The surface of protein-export protein SecB, from Rhodospirillales, that this binder covered had two parts: an exposed β-strand edge offering backbone hydrogen bonds, and neighbouring helices bearing hydrophobic side chains among arginines and glutamines. The binder was a 64-residue minibinder. All structures and binding outcomes here were computed, and none was measured in an experiment.

Target sequence: MANTPETTSGNGEGAAAAPGTGDGAPAQPPLTINAQYIKDLSFEAPSAPGIFKEMQNRQPDINVNVNVQATPLGDNAYEVVLVTRAECKLAESTAFLTELSYGGVFTLNVPQEHLRPVLLIECPRILFPFARHILANTTREGGFLPLMLGPIDFVAMYQRHAQQQQDQQQAAAGGDQGGSVA

Starting binder sequence: GRKNYRYREDEDGNEYWAYYEYNPDDGKYYLVRYRDDPGGTVTFEIDIRIEEPTDEQFERFYFQ

The two are predicted to dock like this:
């Protein structure tokens, strides 16, 4: 009894955003992807070819850094850039270094209070699978097993951010932030 | 909860906070930092590691 799609019953009746009842209220889409592009891509394998033999016998140490920046462009448009850096080391030897700056331009038609969640959750979530694919392909072409970035829970990250802002409002009233650091 | 929670605000009003936690699904540590600028630029950064960061490593991440 688990194969019934409850969110898409039948003819799309009750479908969010675009019901067959577009009677006099055509909404601008809340999010439009205007462009996606590689801003920068680099890959280095300084210890090839010798490192490939070592990779079969030892567990690599992979460090990944993901950075997201959202910058207003005007006219409700934003550039969101997802920068991913990965370094794979085997003991003291660098197997590979790679960096991808992957960008997108988004037009947002949402209430002001929703801009941050869209920029911090939805936009990075949209870009991430593309960046993951590019990095997996790049590392594969470099002669390594493809780097498969695990999923990132952008919702949880946003929720923690909102909680910290709330805690900071309370801490600012009491100066608690200094005590937390000390 | 969270480990090594940090918060600061600089002279220009930029707000930063950071934490890290262990993810049992992949066996890795996730260091997370947010930066909010008063001008509307928003960034966040995730640093993913196999080993738990030392205090120095986390402080370096947090202050960048």
């Amino acid at each position: 009894m688990a194969n019934t799609p409850e969110t898409t019953s039948g003819n799309g009746e009750g479908a969010a955003a675009a019901p067959g009842t577009g009677d006099g209220a055509p909404a601008q889409p809340p999010l439009t992807i205007n462009a996606q592009y590689i801003k920068d891509l680099s890959f280095e394998a300084p210890s090839a070819p010798g490192i490939f033999k070592e990779m079969q016998n030892r567990q690599p140490d992979i460090n990944v850094n993901v950075n997201v920046q959202a910058t207003p462009l005007g006219d409700n448009a934003y550039e969101v850039v997802l920068v991913t850096r990965a370094e794979c080391k085997l003991a003291e030897s660098t197997a590979f270094l790679t960096e991808l700056s992957y960008g997108g331009v988004f037009t947002l038609n949402v209430p002001q209070e929703h801009l941050r969640p869209v920029l911090l959750i939805e936009c990075p979530r949209i870009l991430f699978p593309f960046a993951r694919h590019i990095l997996a392909n790049t590392t594969r072409e470099g002669g390594f097993l493809p780097l498969m970035l695990g999923p990132i829970d952008f919702v949880a990250m946003y929720q923690r951010h909102a909680q910290q802002q709330q805690d900071q409002q309370q801490a600012a009233a009491g100066g608690d932030q200094g005590g937390s650091v000390a | 909860g969270r480990k090594n929670y940090r918060y600061r605000e600089d002279e220009d009003g930029n707000e930063y906070w950071a934490y890290y936690e262990y993810n049992p699904d992949d066996g890795k540590y996730y260091l997370v930092r947010y930066r909010d600028d008063p001008g509307g630029t928003v960034t966040f950064e995730i640093d993913i590691r196999i080993e738990e960061p030392t205090d120095e490593q986390f402080e370096r991440f947090y202050f960048q």

At the start, the binder's fourth strand paired with the target's edge through binder V42, F44, I46 and I48, while its second and third strands faced the helices. Each step made substitutions in the working design, meaning the best binder so far, and was judged against it.

In step 1, Y19Q and E21D rendered the binder less sticky toward the target in the prediction. Binder Y19 and E21 had both rested against target R160, with E21 forming a salt bridge. The variant could not be placed reliably, but losing the ring and shortening the acid may have loosened the hold on that arginine.

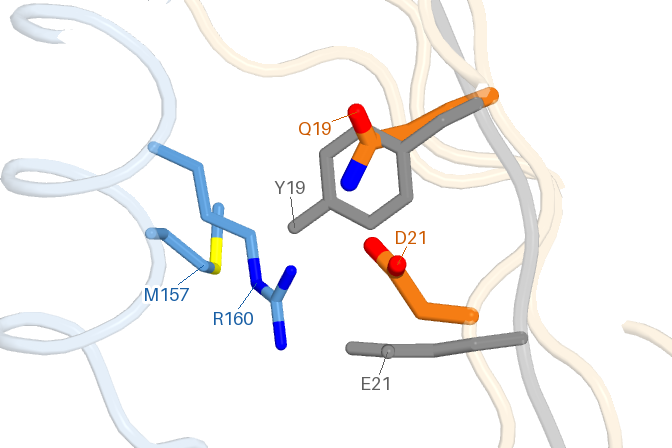
Y19Q and E21D are laid onto the earlier pose near target M157 and R160, with old side chains gray, new ones orange and target residues blue. Throughout, dashed lines are the polar contacts of just the one model drawn; the discussion ignores those that don't recur across predictions.

Step 2, Y34H with I46Y, was predicted to reduce affinity. Binder Y34 had touched target H161 and hydrogen-bonded to the backbone of target M157 and Y158, while binder I46 lay against target I152 and M157. No dependable pose emerged, so either the more polar histidine or the bulkier tyrosine could have been responsible.

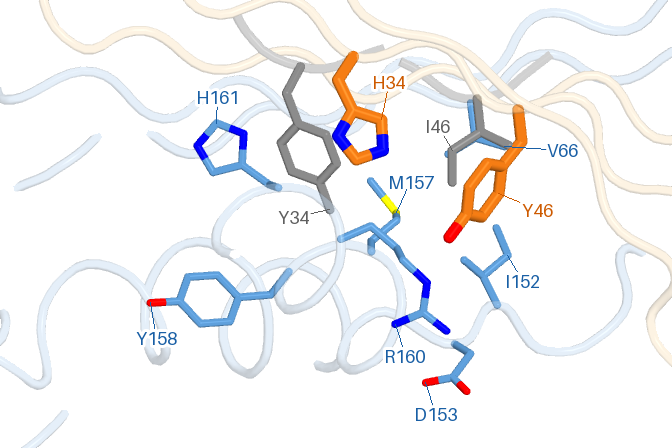
Y34H and I46Y are shown with target V66, I152, M157, Y158 and H161.

The sequence containing D36T and E45R, in step 3, was modelled as binding more loosely. Binder D36 had formed a salt bridge with target R116, and binder E45 a hydrogen bond with target N65. The new pose was uncertain, but removing acids and adding a positive charge plausibly suited this arginine-bearing surface poorly.

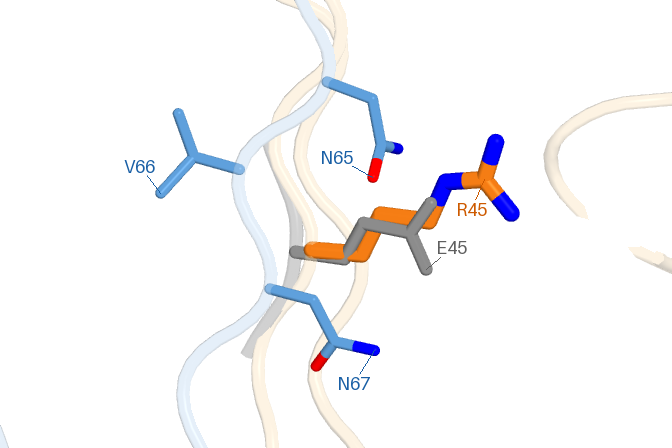
E45R is shown beside target N65, V66 and N67.

In step 4, F44I made the binder much stickier by prediction, and it entered the working design. On the pairing strand, the phenylalanine had contacted target V68, L120, F154 and M157. Isoleucine kept the backbone hydrogen bond to target V68 and the contact with L120, and binder T43 gained a hydrogen bond to target Q69. A smaller aliphatic side chain may have let the strands settle together, even though it touched less of the target.

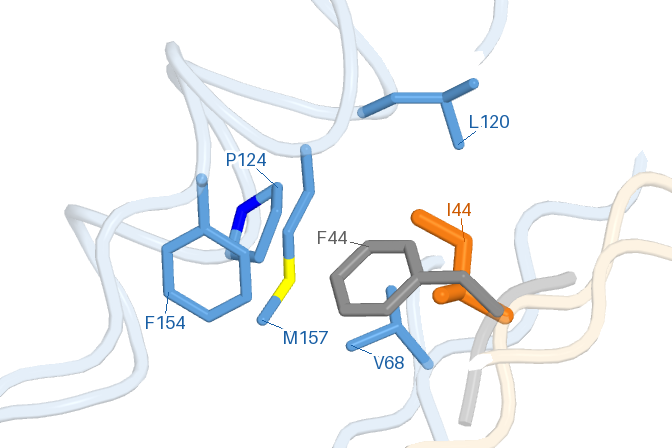
F44I is shown among target V68, L120, F154 and M157.

Step 5, I46M, was computed to be an affinity-reducing change. Methionine kept the backbone bonds to target N65 and V66 and the packing against V66, I152 and M157, although binder E45 lost a hydrogen bond to target N67. Such similar contacts explained little; isoleucine's greater preference for β-strands may have mattered.

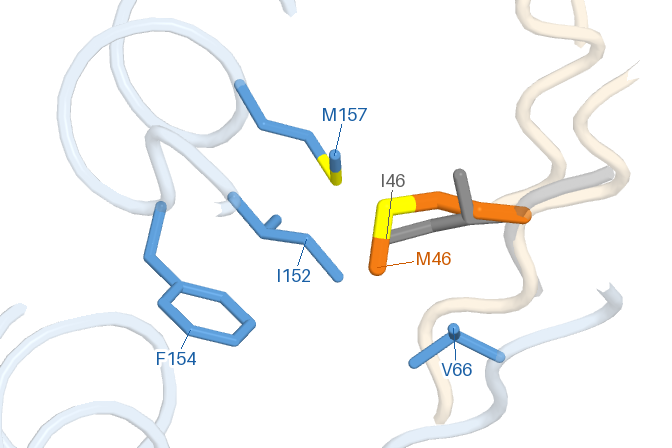
I46M is shown among target V66, I152, F154 and M157.

In step 6, the sequence containing Y34F and E45D was predicted to bind more tightly, and both were carried forward. Without the hydroxyl, binder F34 gave up a hydrogen bond to the target backbone but stayed against target M157 and H161. The shorter binder D45 still hydrogen-bonded to target N65 and N67, and binder V32 now reached target M157. The hydroxyl thus seemed dispensable, though neither substitution could be credited alone.

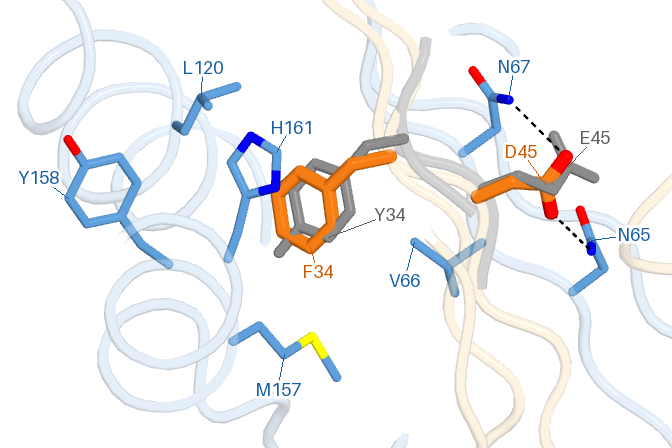
Y34F and E45D are shown with target N65, N67, M157 and H161.

In step 7, Y7L and F34H left the modelled binder far less sticky. On the first strand, leucine touched target Q168 just as tyrosine had. Histidine at binder position 34 retained target H161 but lost M157, suggesting that a polar ring fitted this partly hydrophobic site badly, although Y7L may have contributed.

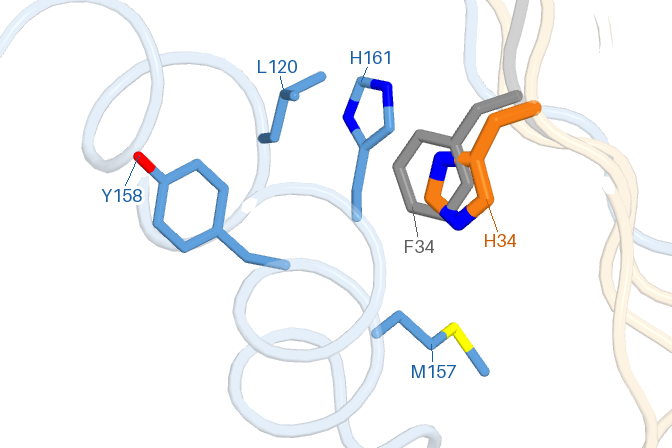
F34H is shown with target L120, M157, Y158 and H161.

Step 8, F34D alone, sharply reduced predicted affinity. The ring that had lain against target M157 and H161 gave way to a short, charged side chain, and no reliable pose was found. This step isolated position 34. The likely costs were lost packing and the penalty for drawing a carboxylate out of water.

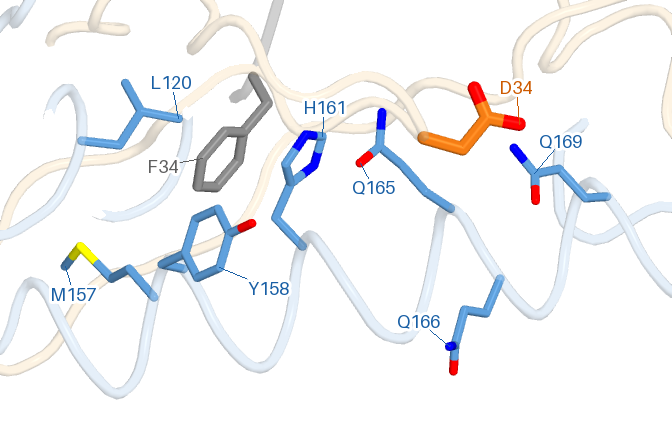
F34D is laid onto the earlier pose near target L120, M157, Y158 and H161.

The sequence containing R2V and I50K, in step 9, was expected to bind much more tightly and became the working design. Both positions lay in binder loops. R2 had made no lasting contact, whereas V2 settled against target R160 and Q164. Binder I50 had only grazed target D61, and K50 had no consistent partner. Elsewhere, binder Y19 gained a hydrogen bond to the backbone of target M157, and binder F34 shifted from target M157 to Y158. Removing a positive charge near target R160 may have helped, but the two substitutions were not tested separately.

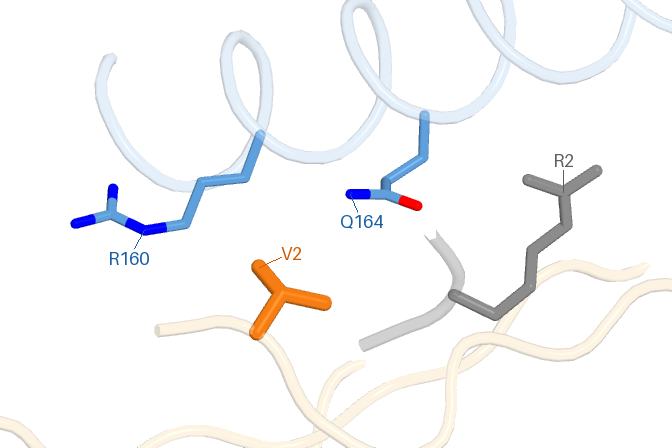
R2V is shown near target R160 and Q164, with the old binder laid onto the new pose.

Step 10, E21Q with F34N, was a strongly affinity-reducing change in the prediction. Binder Q21 replaced the salt bridge to target R160 with a hydrogen bond. Binder N34 hydrogen-bonded to target R116 but abandoned the ring's contacts with target L120, Y158 and H161. The new polar bonds apparently did not repay the lost charge pairing and packing.

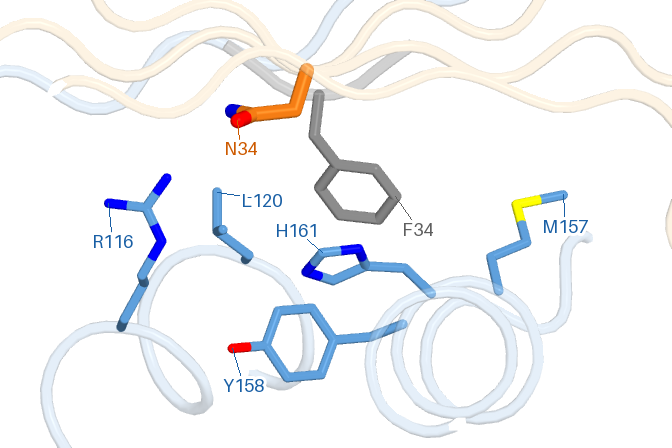
F34N is shown with target R116, L120, Y158 and H161.

In step 11, the sequence containing Y5F and I44L bound with about the same computed tightness, so the working design stayed as it was. Binder loop position 5 touched target Q164 with or without its hydroxyl. Binder L44 kept the backbone bond to target V68 while trading side-chain contacts with V68 and M157 for F154. Either aliphatic isomer seemed acceptable there, unless the two substitutions offset each other.

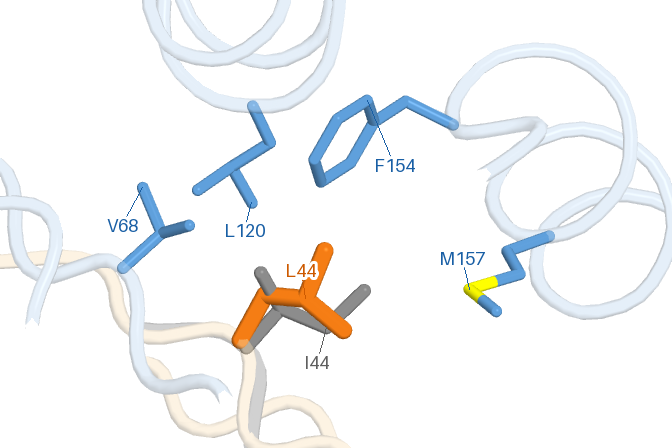
I44L is shown among target V68, L120, F154 and M157.

In step 12, V32Y and I48Q were predicted to render the binder far less sticky. Binder position 32 still touched target M157, and position 48 kept its backbone bond to target V64, so their own contacts did not explain the drop. However, binder Y30 lost target M157 and binder F34 lost target L120, perhaps because the larger tyrosine crowded its strand neighbours.

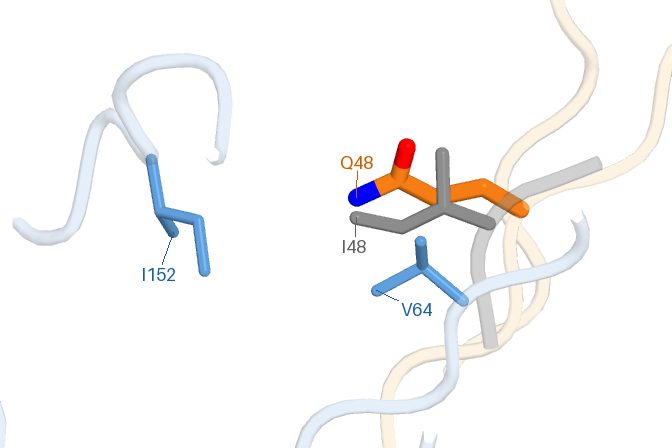
I48Q is shown beside target V64 and I152.

Step 13, Y30F with F34N, greatly lowered modelled affinity. Binder F30 preserved the tyrosine's contact with target M157, but binder N34 merely brushed target R116 and L120, where the ring had engaged L120, Y158 and H161. Although again paired with another substitution, asparagine fitted the pattern that small polar residues served position 34 poorly.

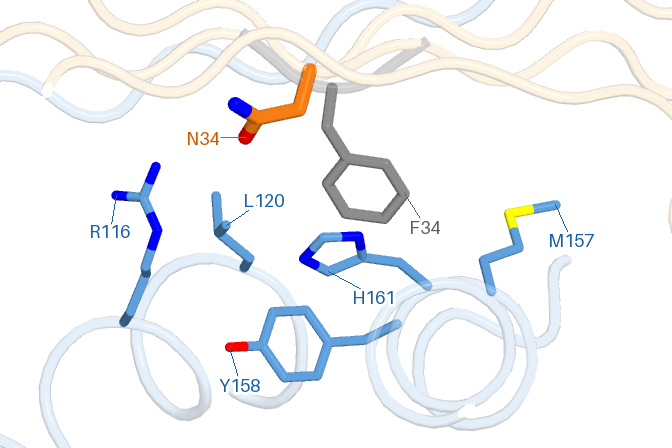
F34N is shown near target R116, L120, M157, Y158 and H161.

The sequence containing D36S and T41S, in step 14, was computed to bind much more loosely. Binder S36 offered target R116 a hydrogen bond in place of a salt bridge. Binder S41 lost threonine's contact with target Q69 and only skimmed A70, T71 and P72. The missing charge, the missing methyl group or both could have accounted for the loss.

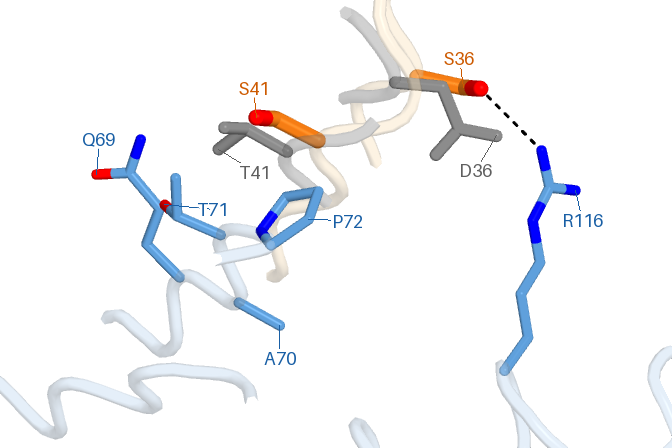
D36S and T41S are shown with target Q69, A70, T71, P72 and R116.

In step 15, T41W made the binder far less sticky by prediction. Threonine had rested on target Q69, whereas tryptophan lay across target A70, T71 and P72. Meanwhile, binder F34 lost target Y158 and H161, and binder W17 lost target Q165. The bulky ring may have gained its own contacts by shifting the binder's seat on the helices.

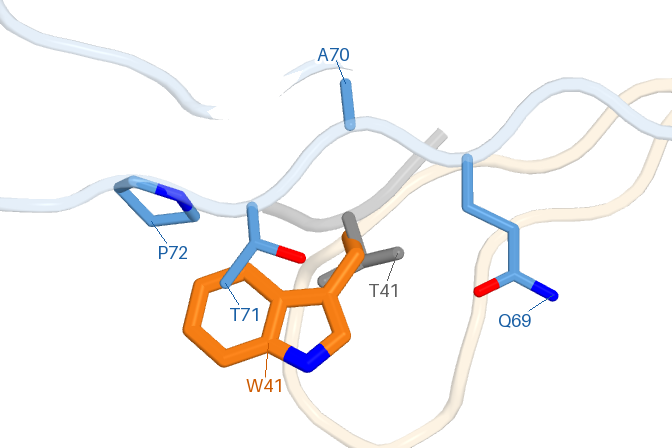
T41W is shown beside target Q69, A70, T71 and P72.

The best design overall was the one from step 9. It carried R2V, Y34F, F44I, E45D and I50K, had a confidently modelled interface, and was predicted to bind far better than the start.

Final binder sequence: GVKNYRYREDEDGNEYWAYYEYNPDDGKYYLVRFRDDPGGTVTIDIDIRKEEPTDEQFERFYFQ

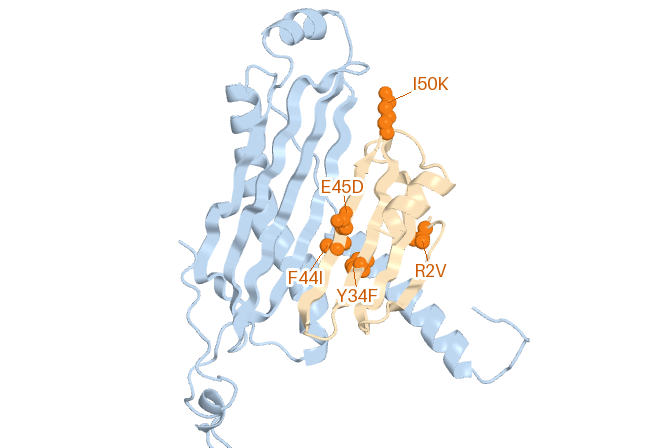
The whole final complex is shown with the target pale blue, the binder pale orange and side chains that differ from the start as orange spheres.

For this target, the predictions favored a binder strand whose positions 42, 44, 46 and 48 paired with target A70, V68, V66 and V64. Along it, they preferred isoleucine or leucine to phenylalanine at 44, isoleucine to methionine at 46, and threonine at 41, with an aspartate at 45 reaching target N65 and N67. Against the helices, they favored phenylalanine at binder position 34, acids at 21 and 36 facing target R160 and R116, and tyrosine at 19. Valine at 2 and lysine at 50 were favored as a pair.

The clearest things to avoid were small polar or charged residues at binder position 34 and bulky rings at 41 or 44. With less certainty, because the substitutions came in pairs, the predictions also argued against giving up the salt bridges, or placing tyrosine at 32 or 46, arginine at 45 or glutamine at 48.